Our target is the GH16 domain of a beta-glucanase from Fibrobacter succinogenes: KDFSGAELYTLEEVQYGKFEARMKMAAASGTVSSMFLYQNGSEIADGRPWVEVDIEVLGKNPGSFQSNIITGKAGAQKTSEKHHAVSPAADQAFHTYGLEWTPNYVRWTVDGQEVRKTEGGQVSNLTGTQGLRFNLWSSESAAWVGQFDESKLPLFQFINWVKVYKYTPG

We start from this 63-residue minibinder: MTPYRTVPGLYLALSSRSDSDPARAALRAALDRLRRNGARLSRTDDGSVVIEKDGLRLAARVI

Computed backbone of the complex, before any changes:
Amino acid sequence: KDFSGAELYTLEEVQYGKFEARMKMAAASGTVSSMFLYQNGSEIADGRPWVEVDIEVLGKNPGSFQSNIITGKAGAQKTSEKHHAVSPAADQAFHTYGLEWTPNYVRWTVDGQEVRKTEGGQVSNLTGTQGLRFNLWSSESAAWVGQFDESKLPLFQFINWVKVYKYTPG
Amino acid sequence: MTPYRTVPGLYLALSSRSDSDPARAALRAALDRLRRNGARLSRTDDGSVVIEKDGLRLAARVI
Repeated sequence: KDFSGAELYTLEEVQYGKFEARMKMAAASGTVSSMFLYQNGSEIADGRPWVEVDIEVLGKNPGSFQSNIITGKAGAQKTSEKHHAVSPAADQAFHTYGLEWTPNYVRWTVDGQEVRKTEGGQVSNLTGTQGLRFNLWSSESAAWVGQFDESKLPLFQFINWVKVYKYTPG
Repeated sequence: MTPYRTVPGLYLALSSRSDSDPARAALRAALDRLRRNGARLSRTDDGSVVIEKDGLRLAARVI
């Protein structure tokens, strides 16, 4: 393996909740810096559901992040990517990124402001539990993240703090 | 909701296999800062570092 990335993840999964982190993301062409919700085992091809909600900074464009909900199953994922501006750029300043996951909606926030809310549809297919994860890695998908430029290494994604809130119906 | 928190100073690094010294130094400094601020550190059987504070348990690993 020519390059080493890193992952930080909660050991426990929860059903629904609010998740915040204050981060200065990493970006260089060819990289992904992320905060996401993920059901452990989604990648296993045994018919179980894929359950994932993303914030990804794609290294070719650190002035934005890609949001996503991934459902379906391994080999047949259903996605819904959208792009959102971040100012100052995600790698130039700390921002507070938030994900809210409830039975009725998923909501993405940056610095307290809603940038996306999805109700119904895929949200009803986010079954079971998810944990909170962060990773920083290099991708070979140049169309997605740009041509990888190893001269920019090492890169750092800074995580000042993480908050996890339990969902309280009512 | 009941908030959970991690002490400041944690980093994720991406580095080449031929030179990861700055990344290792940054990680070591971040873990030392976390410990000084009351985080409990341990390891899993597979070598991942576990960071615990304020009821939140996080694992860190190389990918």

The site is mostly beta strands. The binder's first strand pairs with the target between Leu155 and Val164, and its fourth strand runs along target Gly5 to Leu11. All the structures and outcomes here are computed, not measured.

We begin by mutating binder Tyr4 to Glu, which is predicted to be neutral. This first-strand position keeps its backbone hydrogen bond to target Val164, while its other contacts shift from Val164 to Tyr165 and Lys166. We stay with the starting design.

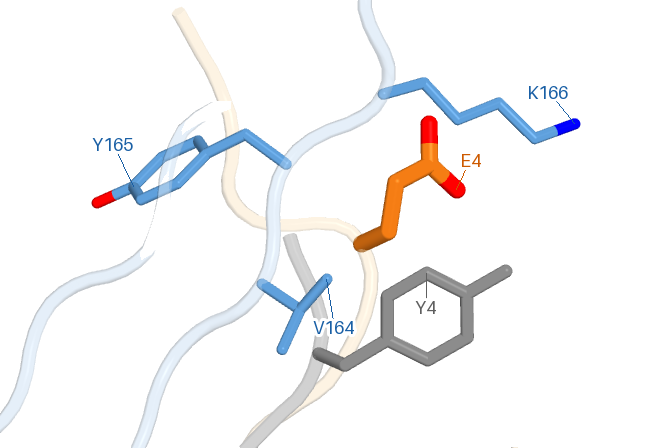
Tyr4 to Glu, with the old side chain in gray, the new one in orange, and target Val164, Tyr165 and Lys166 in blue. Throughout, dashed lines are the polar contacts of just the one model drawn; the text goes by what most predictions agree on, which may be fewer bonds.

In the fourth strand, Val62 to Ala ranks about the same as the start. Both side chains only graze target Ser4, Gly5 and Ala6, so trimming the valine probably gives up little. We keep it.

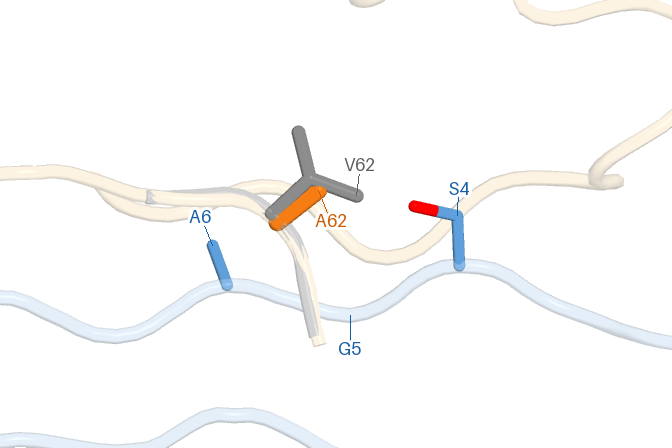
Val62 to Ala, beside target Ser4, Gly5 and Ala6.

Val7 to Met, in the first strand, also leaves predicted binding unchanged. Valine hardly reaches target Asn160, whereas methionine makes a backbone hydrogen bond with target Val162. Such a bond needs no particular side chain, and the mutation is dropped.

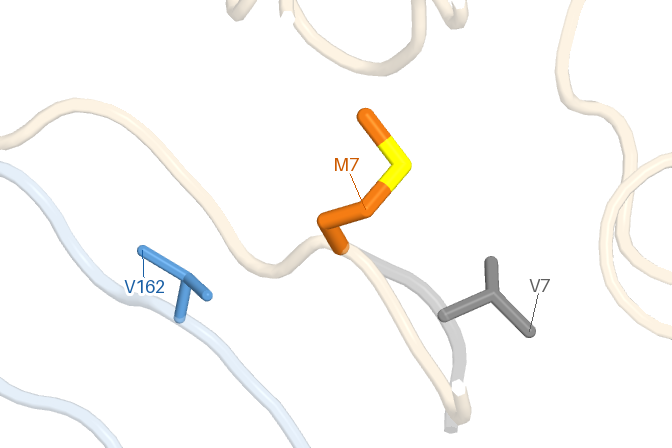
Val7 to Met, with target Val162.

Next, Tyr4 to Leu ranks level with the start. Leucine rests against target Trp161 and gives up the backbone bond to Val164, but binder Thr2 now hydrogen-bonds to that valine's backbone, which may compensate. Tyrosine stays.

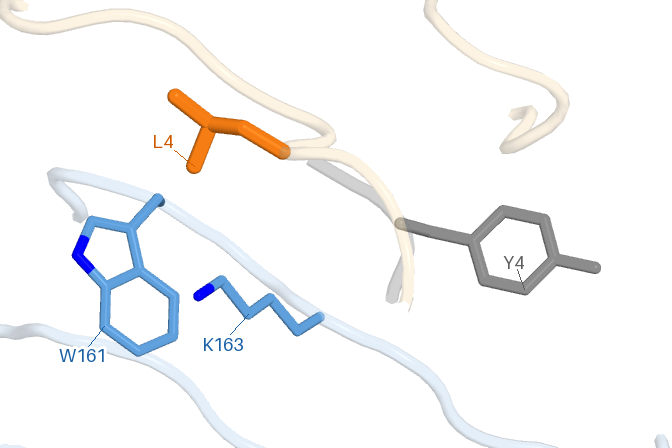
Tyr4 to Leu near target Trp161 and Lys163, with the old binder laid onto the new pose.

The variant with Pro8 to Asp is predicted to bind no better and no worse. This first-strand residue goes from skimming target Asn160 to touching Trp161, while binder Leu12 and Leu14 lose target Ile159 and Ser138, respectively. The start remains the best design so far.

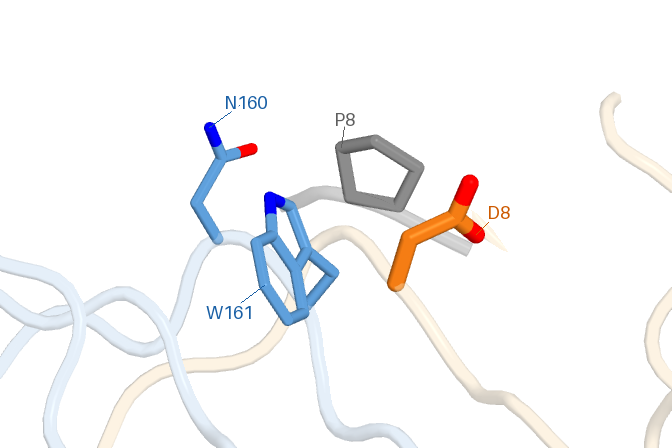
Pro8 to Asp, beside target Asn160 and Trp161.

Further along the strand, we change Tyr11 to Leu, and this variant is predicted to bind far better. Tyrosine lies against target Phe158; leucine touches both Phe156 and Phe158. Its binder neighbours gain too, with Leu10 settling against target Ile159 and Leu12 reaching target Glu7 and Leu8. A compact, nonpolar side chain plausibly fits these aromatic rings better and lets the strand sit more snugly. This becomes the best design so far.

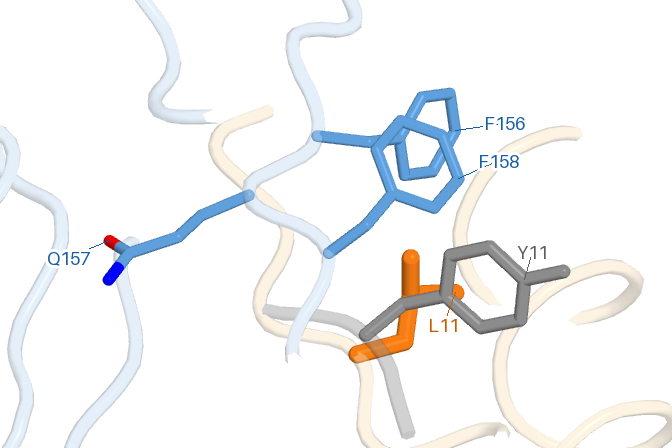
Tyr11 to Leu, with target Phe156, Gln157 and Phe158.

On that background, Pro3 to Met in the N-terminal loop is predicted to be neutral. Contact with target Tyr165 gives way to a backbone hydrogen bond with Val164, and binder Met1 loses some contacts. The tail seems simply to rearrange, and we keep proline.

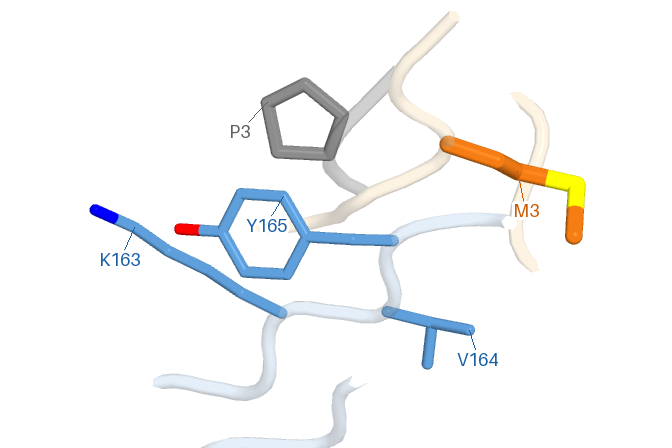
Pro3 to Met, alongside target Lys163, Val164 and Tyr165.

Leu10 to Met ranks about even with the best design so far. The more flexible methionine preserves the first strand's backbone bond to target Ile159 and still touches target Leu8, though it no longer nestles against Ile159. Either hydrophobic residue appears acceptable, and leucine stays.

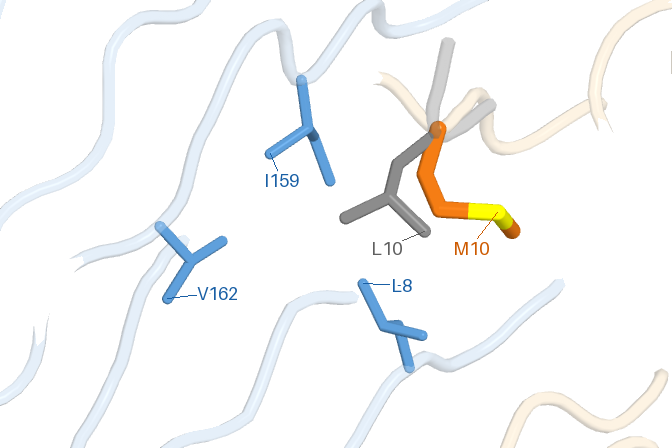
Leu10 to Met, with target Leu8, Ile159 and Val162.

Now take Thr6 to Glu, which is predicted to be slightly beneficial. From the first strand, the short threonine scarcely meets target Trp161 and Val162, while glutamate lies along Trp161 and Lys163. Its reach may help, and its negative charge may suit the lysine, although no salt bridge appears. We carry Glu6 forward with binder Leu11.

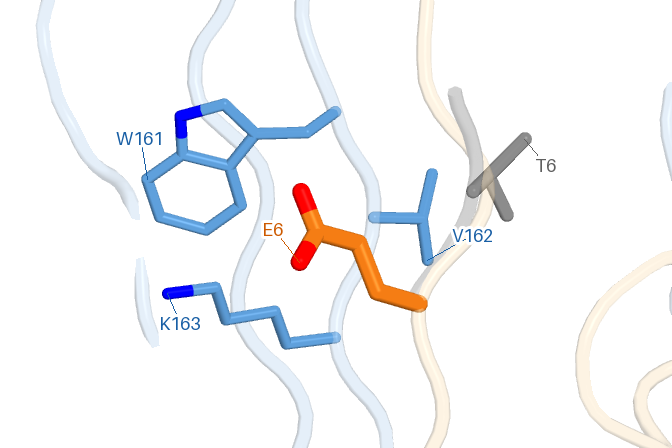
Thr6 to Glu near target Trp161, Val162 and Lys163, with the old binder superimposed on the new pose.

With those in place, Tyr4 to Thr makes no real difference to the ranking. Threonine touches target Lys163 and Tyr165, just as tyrosine does by now, which suggests the ring is dispensable. The mutation is not adopted.

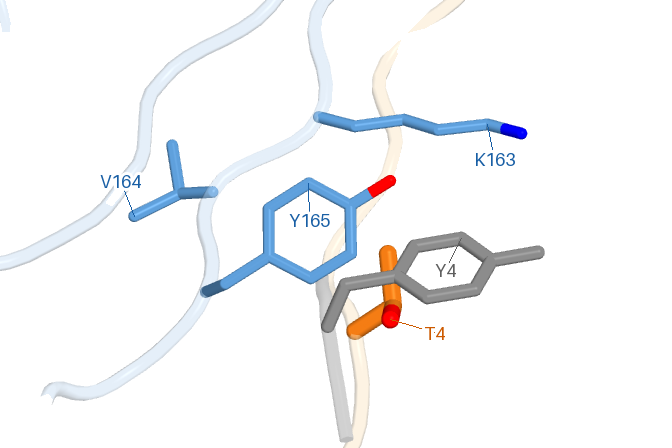
Tyr4 to Thr, beside target Lys163, Val164 and Tyr165.

Over in the fourth strand, Arg57 to Met gives a comparable predicted binder. The salt bridge to target Glu12 disappears, but the backbone bond and close contact with the target's Leu11 survive. The charge pair apparently adds little, perhaps because water competes for it. We retain arginine.

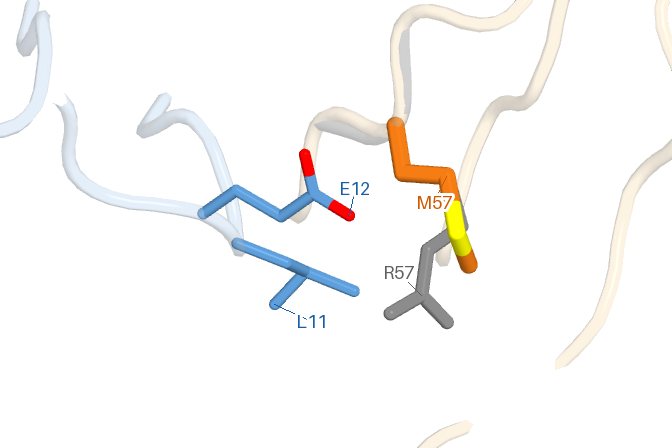
Arg57 to Met, with target Leu11 and Glu12.

In the loop after the first strand, Ser15 to Pro ranks higher than the best design so far. Serine makes a backbone hydrogen bond to target Ser4; proline, which has no amide hydrogen, lacks that bond and only brushes target Phe3, Ser4, Leu153 and Pro154. Binder Arg17 also loses its hydrogen bonds to target Lys1 and Asp2, but gains a salt bridge to Glu150, while binder Ser16 and Asp21 meet target Leu153 and Pro154, respectively. Proline's rigidity may steer the loop toward this patch. We carry it forward.

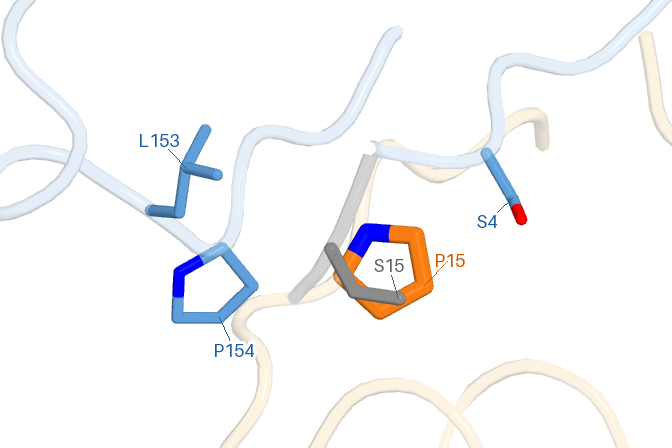
Ser15 to Pro, near target Ser4, Leu153 and Pro154.

From there, Glu6 to Trp is predicted to bind worse. Tryptophan keeps contact with target Lys163 but loses Trp161, and binder Tyr4 and Leu14 part from target Lys163 and Trp137, respectively. Despite some new contacts near the binder's N-terminus, the bulky, uncharged ring seems to fit less well than glutamate, which we keep.

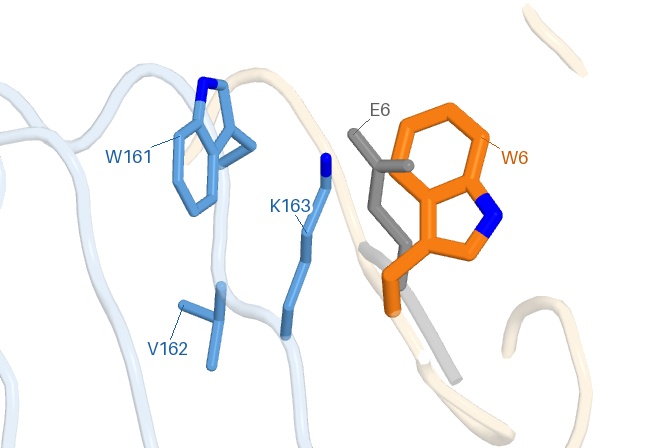
Glu6 to Trp, with target Trp161, Val162 and Lys163.

Back in the fourth strand, Val62 to Ser is predicted to be neutral. Valine at this stage leans on target Ser4, whereas serine only skims Gly5 and Ala6. As with alanine, this side chain seems to matter little. Binder Arg17 also loses its salt bridge to target Glu150, so that pair may not be essential. Valine stays.

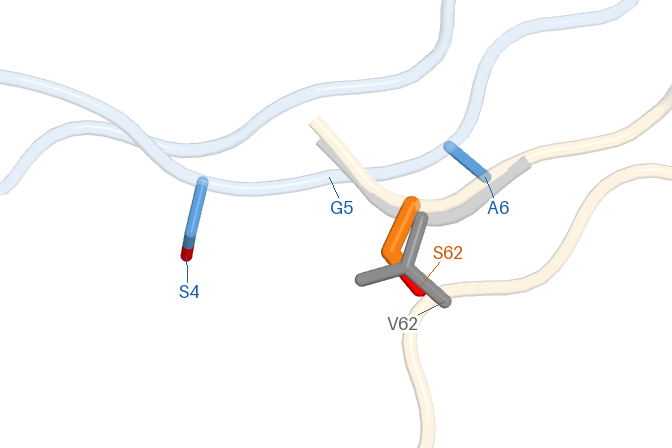
Val62 to Ser, beside target Ser4, Gly5 and Ala6.

The best design overall combines Thr6 to Glu, Tyr11 to Leu and Ser15 to Pro. It ranks far higher than the start, and its interface is predicted with confidence. Here is its sequence: MTPYREVPGLLLALPSRSDSDPARAALRAALDRLRRNGARLSRTDDGSVVIEKDGLRLAARVI

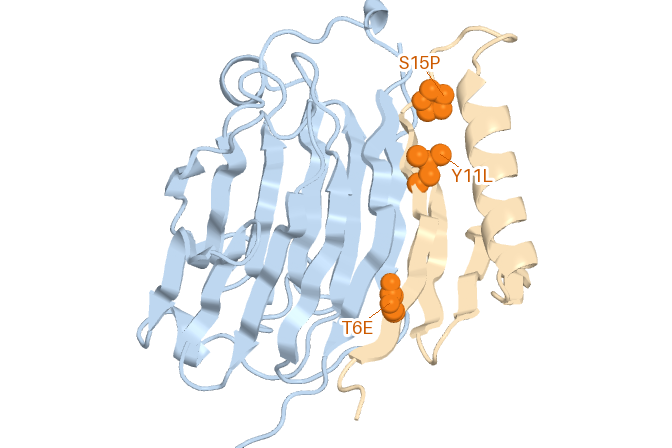
The final complex, with the target in pale blue, the binder in pale orange, and the side chains that differ from the start as orange spheres.

So what does this target want from a binder? The predictions favor backbone pairing along two strands: binder residues 5 to 14 against target Val164 to Leu155, and binder Arg57, Ala59, Arg61 and Ile63 against target Leu11, Tyr9, Glu7 and Gly5. Hydrophobic side chains fill in the interface. Binder position 10 takes leucine or methionine, and Leu12 and Leu14 make broad contact around target Leu136, though neither is mutated here. The clearest preference is at binder position 11, for leucine over tyrosine against target Phe156 and Phe158.

Around that core, the predictions favor proline at binder position 15, with its loop near target Leu153 and Pro154, and, slightly, glutamate at position 6 beside target Trp161 and Lys163. They argue against tryptophan at position 6. The mutations tried at binder positions 3, 4, 7, 8, 57 and 62 change little, so a new contact alone is no reason to expect tighter binding.